Student: The target is a carrier domain-containing protein from the Terrabacteria group: MTTINEDVFKIVAQVAKKKSEDLNLETRLAEDLMLKSMSKIELAALLENKFNITISNFEIRLPKNIKEIIELVQSKIK

The starting binder is a nanobody, numbered sequentially along its chain: DVQLVESGGGLVQAGGSLGLSCAASGTIGDVLLVGWYRQAPGKQREMVATSNSSGRTNYADSAKGRFTISRDNAKNTVYLQMNSLKPEDTAVYYCNYLIIVSDRYTVSYWGQGTQVTVSS

Predicted starting complex, target first:
């Protein structure tokens, strides 16, 4: 069984080319994972597909760490 | 365990106002997101308003300008002030707390719901 929490960790790990086990809620996208604009576009696309939601380019730039990605997804999912 | 208790629902005439509250009790970790959702008969649950840990709020288009989410962190209570109510606002309203429970996990808690009925 997977949760929003687990799915977000897997997707972020995939985009960042890290092991999911090495990430936590406070892991920062820019400072810790060095994600750039292109990687954030990929991140948004994977989240949109997984959760069947819409994330604008503006919205994906707001989260600074993994917990904020989880809150973004939670606010849009049914 | 966390228990959520919604209150403030009821019957109100169109154009009226109603205030909802949701008190959280029990052992509470850091709150990542709080929100109000509603479900009208025969429809899917929808987000009405949310407030994140930095205080940034988000509202559904149907609620903007009429509803206000607020919170009292000392009491672990979230509020929804509903003004200019319409019959279309009739629904069961649920509060939701998204809580951090460890460095990798969050848990979502839901209340039992409170009925809001807006008569024309």
């Amino acid at each position: 069984m997977t949760t929003i929490n687990e799915d977000v960790f897997k997707i972020v790990a995939q985009v960042a080319k890290k092991k999911s086990e090495d990430l936590n809620l406070e892991t920062r996208l820019a400072e810790d994972l060095m994600l750039k604009s292109m990687s954030k576009i990929e991140l948004a696309a994977l989240l949109e597909n997984k959760f069947n939601i819409t994330i604008s380019n503006f919205e994906i730039r707001l989260p600074k760490n993994i917990k904020e990605i989880i809150e973004l997804v939670q606010s849009k999912i049914k | 365990d966390v228990q959520l208790v919604e209150s403030g629902g009821g019957l109100v005439q169109a154009g009226g106002s109603l205030g909802l509250s949701c008190a959280a009790s029990g052992t509470i970790g850091d709150v990542l997101l709080v929100g109000w959702y509603r479900q009208a008969p025969g429809k899917q649950r929808e987000m009405v308003a949310t407030s994140n840990s930095s205080g940034r709020t988000n509202y559904a288009d149907s609620a903007k300008g009429r509803f206000t989410i607020s919170r009292d962190n000392a009491k672990n209570t979230v509020y929804l002030q509903m003004n200019s109510l319409k019959p279309e606002d009739t629904a069961v309203y649920y509060c939701n707390y998204l809580i951090i429970v460890s460095d990798r996990y969050t848990v979502s808690y839901w209340g039992q719901g409170t009925q809001v009925t807006v008569s024309s």

Tutor: All structures and binding outcomes here are predictions from a modelled interface, not measurements.

Student: Is the R56G, D103S variant predicted to bind more strongly than the template, our best design so far?

Tutor: No, it appears comparable, so the template stays. Binder Arg56 only grazes target Leu62, so glycine gives up little. Ser103 stops resting against target Asn24 but keeps the backbone hydrogen bond to Leu25, which needs no particular side chain.

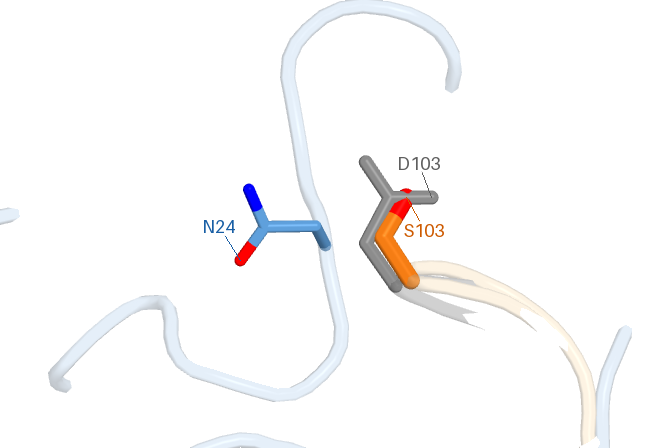
D103S beside target Asn24, with the old side chain gray, the new one orange and the target blue. These views use one predicted model apiece and draw its polar contacts as dashes; the text counts only contacts that most of the models share.

Student: Does R56D with S102Q undermine what the template does well?

Tutor: Yes, it severely undermines predicted binding. The original residues merely brush target Leu62 and Leu25, and the variant cannot be placed reliably, so contacts don't explain the drop.

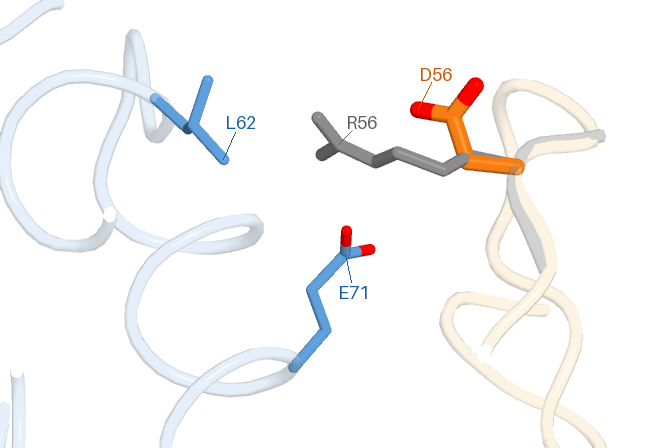
R56D laid onto the template's pose, with target Leu62 and Glu71.

Student: After S108D, does the binder attach better?

Tutor: Yes, it is predicted to attach better, and becomes the template. Binder Ser108 hardly reaches target Gln74, whereas Asp108 forms a salt bridge with target Lys78. Binder Tyr37 and Asn96 also gain contacts with that lysine, which probably helps outweigh those lost by binder Thr106.

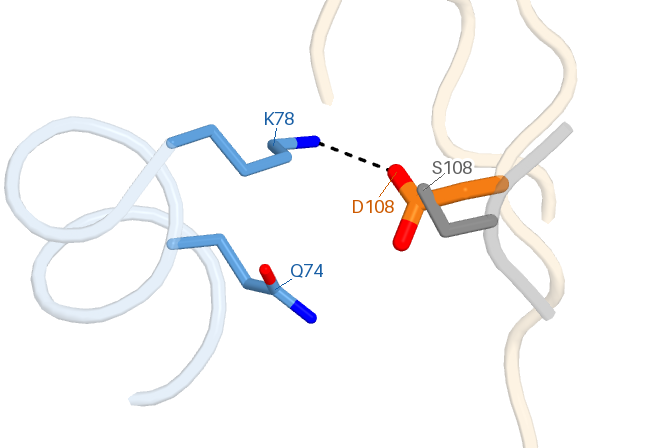
S108D with target Gln74 and Lys78.

Student: In what direction, if any, would D103R move binding?

Tutor: Downward, in the model. Arginine keeps aspartate's contacts with target Asn24 and Leu25. Elsewhere, however, binder Tyr37 and Asn96 lose contacts with target Lys78, and binder Ser53 loses its hydrogen bond to target Glu71, so the cost may be indirect.

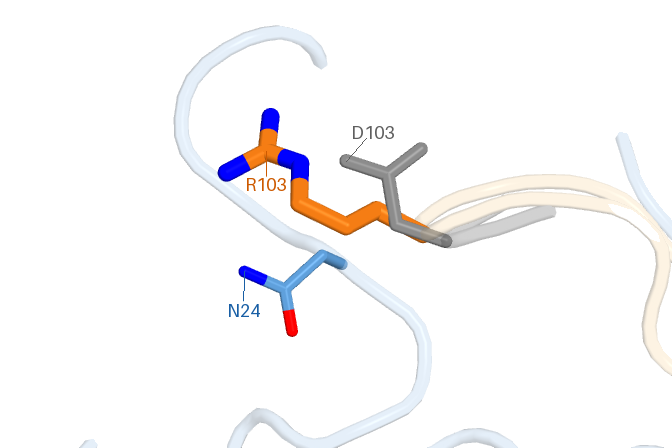
D103R with target Asn24.

Student: Is it correct that the S54R, D103R variant outperforms the template?

Tutor: No, it is predicted to underperform. Binder Ser54 has no stable partner, while Arg54 makes salt bridges with target Glu68 and Glu71. Yet the losses seen with D103R alone recur, and the new charge pairs apparently cannot offset them.

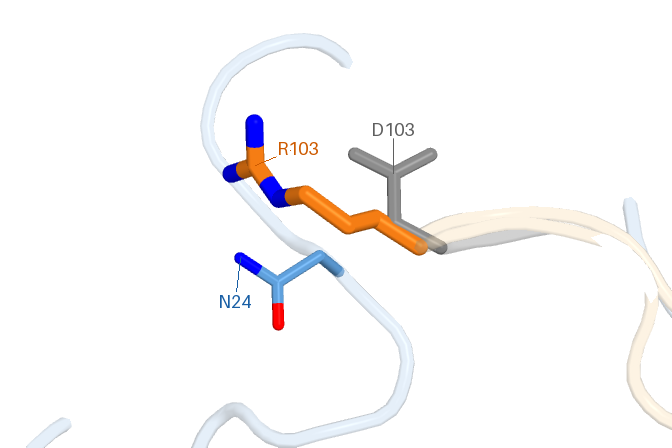
The D103R substitution of this pair, with target Asn24.

Student: Would you rate L32W positive, negative or null for affinity?

Tutor: Strongly negative, by prediction. Binder Leu32 lies against target Lys67 and Glu71, and tryptophan leaves the binder without a dependable pose. Its double ring may be too bulky there.

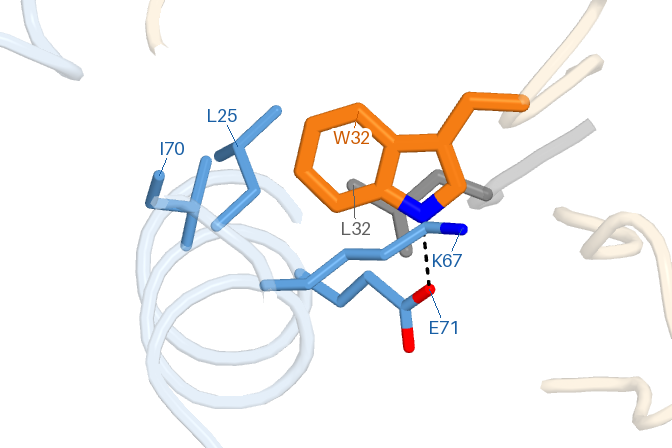
L32W with target Leu25, Lys67, Ile70 and Glu71.

Student: Is the N96Q, Y105F variant predicted to bind more strongly?

Tutor: No, predicted binding is far weaker. Binder Asn96 hydrogen-bonds to target Lys78, but the longer glutamine finds no lasting contact, and binder Tyr37 and Asp108 let go of that lysine too. Position 105 skims the target with either ring, so disruption around Lys78 seems the likelier cause, though neither substitution is isolated.

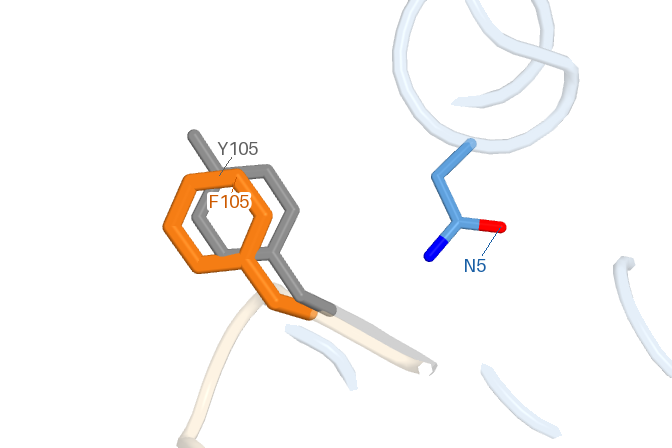
Y105F with target Asn5.

Student: Does L32I with N52Y undermine the template's strengths?

Tutor: No, it is predicted to build on them, and both substitutions carry forward. Ile32 meets target Lys67 and Glu71 as leucine does. Binder Asn52 hydrogen-bonds to Glu71, whereas Tyr52 lies across Glu71 and target Ser75 and hydrogen-bonds to the serine. Its longer reach plausibly suits this helix surface.

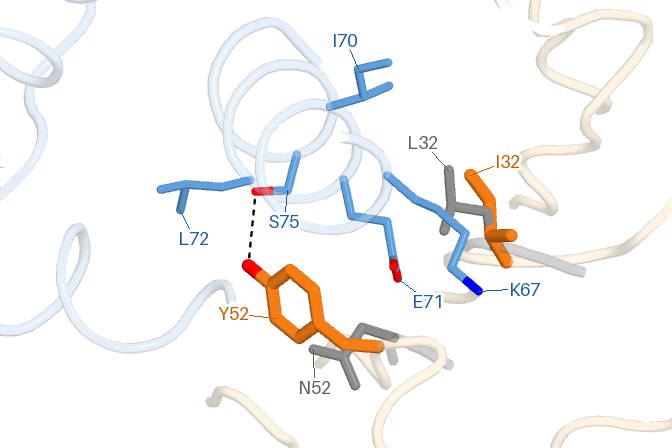
L32I and N52Y with target Lys67, Ile70, Glu71, Leu72 and Ser75.

Student: Does the binder attach better after S53D and Y105F?

Tutor: No, it is expected to attach less well. Binder Ser53 hydrogen-bonds to target Glu71 through both backbone and side chain. Aspartate keeps only the backbone bond and may repel the glutamate. Position 105 remains marginal, although its share cannot be separated out.

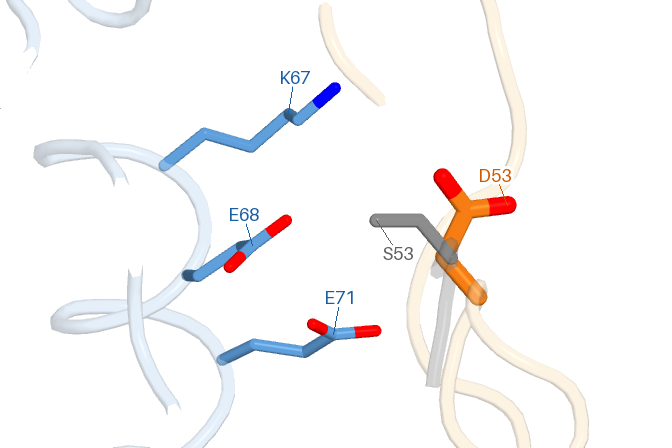
S53D with target Lys67, Glu68 and Glu71.

Student: Which way, if any, would Y52T with D103S move binding?

Tutor: Sharply downward, the model predicts. Thr52 still touches target Glu71 but loses tyrosine's packing and hydrogen bond with Ser75, while Ser103 makes a backbone bond to target Leu25. Since D103S is tolerated in the earlier pair, the shortened residue 52 is the main suspect.

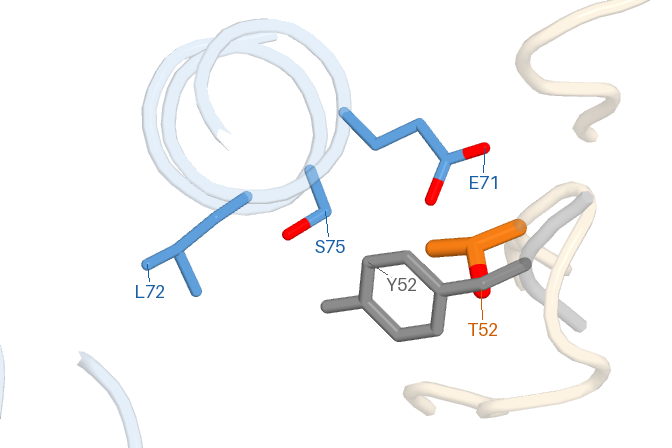
Y52T with target Glu71, Leu72 and Ser75.

Student: Is it fair to say the Y52R, N96T variant outperforms the template?

Tutor: No, it is predicted to underperform badly. It replaces binder Tyr52, which covers target Glu71 and Ser75, and binder Asn96, which adjoins target Lys78. No trustworthy pose emerges to show which change matters more.

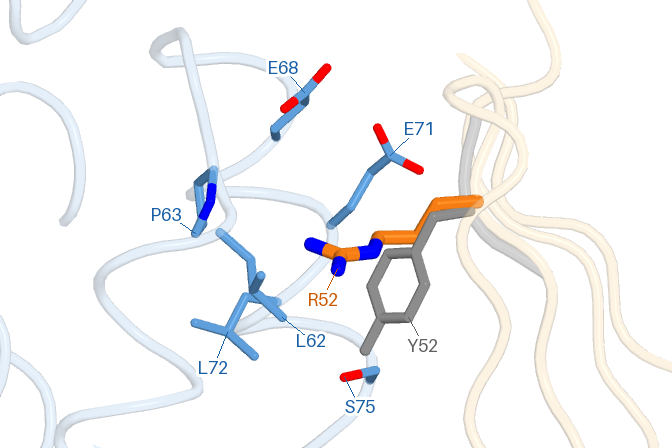
Y52R laid onto the template's pose, with target Leu62, Pro63, Glu68, Glu71, Leu72 and Ser75.

Student: Is Y105D with T106S positive, negative or null for affinity?

Tutor: Positive, by prediction, and this becomes the template. Asp105, like tyrosine, scarcely meets the target. Ser106 keeps threonine's hydrogen bond to target Asn5 but drops the one to Gln74. Binder Asp103, Arg104 and Asp108 gain contacts with target Asn24, Asn5 and Lys78 respectively, so the pair may help this CDR3 loop settle.

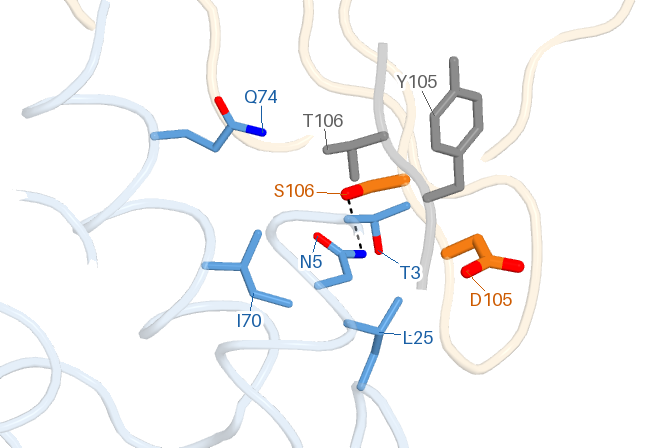
Y105D and T106S with target Thr3, Asn5, Leu25, Ile70 and Gln74.

Student: Is the Y52F variant predicted to bind more strongly?

Tutor: No, it appears weaker in the model. The ring still covers target Glu71 and Ser75, but cannot hydrogen-bond to Ser75. Only the hydroxyl is removed, which suggests that this bond contributes.

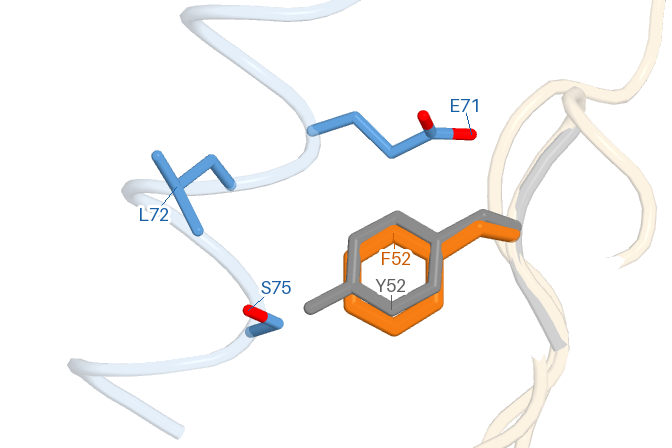
Y52F with target Glu71, Leu72 and Ser75.

Student: Does R104L with D108N undermine what the template achieves?

Tutor: Yes, predicted binding falls greatly. Binder Arg104 normally lies against target Phe9 and Asn24 and hydrogen-bonds to the backbones of Ser20 and Leu23, which leucine's side chain cannot do. Neutral Asn108 cannot form the salt bridge to target Lys78. The binder shifts pose, with Leu104 against target Lys10, Ile11 and Lys50 and Asn108 bonded to target Glu42, perhaps because two anchors vanish together.

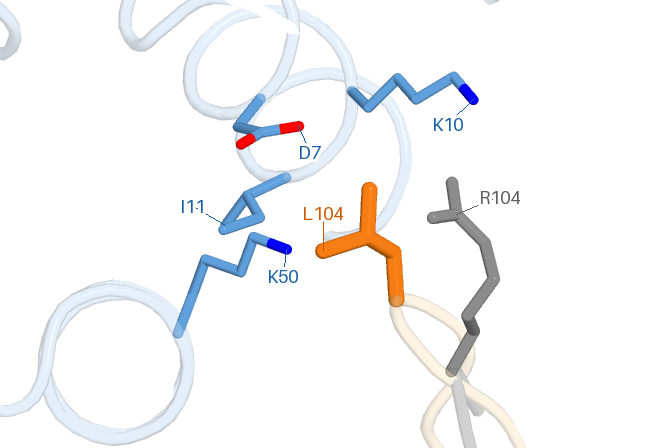
R104L, with the template laid onto the variant's pose, beside target Asp7, Lys10, Ile11 and Lys50.

Student: After I32L, does the binder attach better than before?

Tutor: Yes, it is predicted to, so leucine returns to the template. Both isomers touch target Lys67 and Glu71, and the contacts don't explain the gain: binder Ile100 leaves Lys67, and binder Asp30 nears the like-charged target Glu26. The result does suggest that N52Y drives the earlier gain from L32I with N52Y.

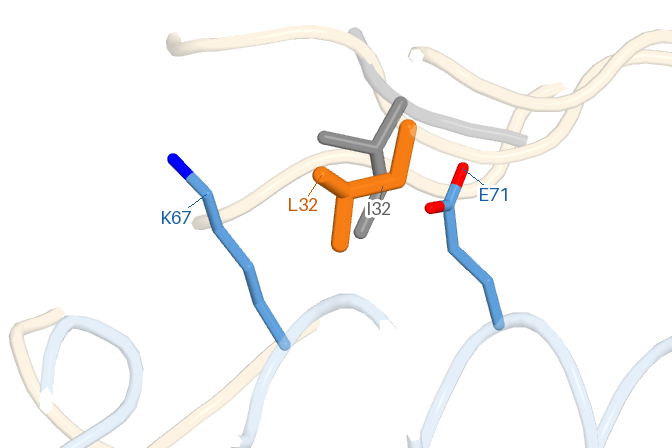
I32L with target Lys67 and Glu71.

Student: In what direction, if any, would D108E move binding?

Tutor: Predicted binding stays about level, so Asp108 remains. Both acids rest against target Lys78 and form the salt bridge, suggesting that charge matters more than length here.

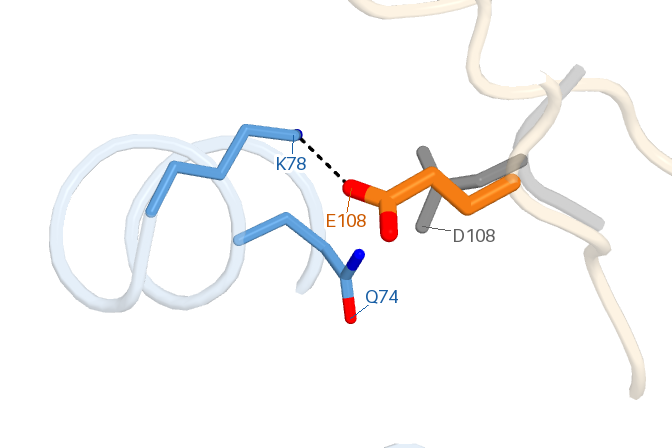
D108E with target Gln74 and Lys78.

Student: Which design is best overall?

Tutor: The one carrying N52Y, Y105D, T106S and S108D, predicted to bind far better than the start, with a confidently modelled interface: DVQLVESGGGLVQAGGSLGLSCAASGTIGDVLLVGWYRQAPGKQREMVATSYSSGRTNYADSAKGRFTISRDNAKNTVYLQMNSLKPEDTAVYYCNYLIIVSDRDSVDYWGQGTQVTVSS

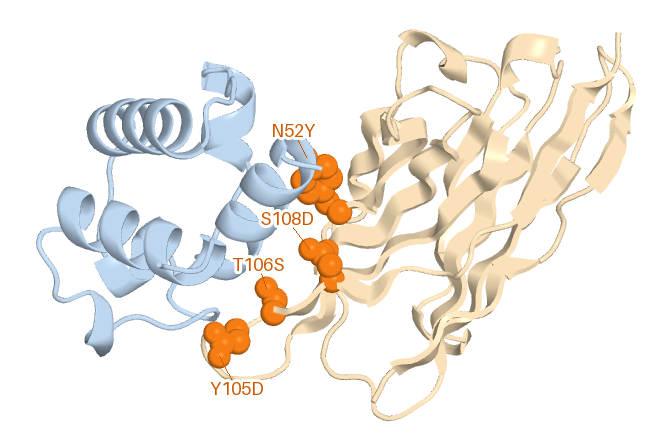
The final complex, with the target pale blue, the binder pale orange and side chains that differ from the start as orange spheres.

Student: What does this target want from a binder?

Tutor: The predictions favor three contact areas. Target Lys78 prefers an acid at binder position 108, supported by Tyr37, Asn96 and Trp110. The target helix bearing Lys67, Glu71 and Ser75 suits leucine at binder position 32, a small hydrogen-bond donor like Ser53, and both the ring and hydroxyl of Tyr52. Around target Asn5 and Ser20 to Leu25, binder Arg104, Ser106 and the backbone of Asp103 supply hydrogen bonds.

The predictions disfavor tryptophan or isoleucine at binder position 32, arginine at 103 and replacing Tyr52. With less certainty, because those substitutions come in pairs, they also argue against an acid at 53, replacing Asn96, combining R56D with S102Q, and removing the charges at 104 and 108.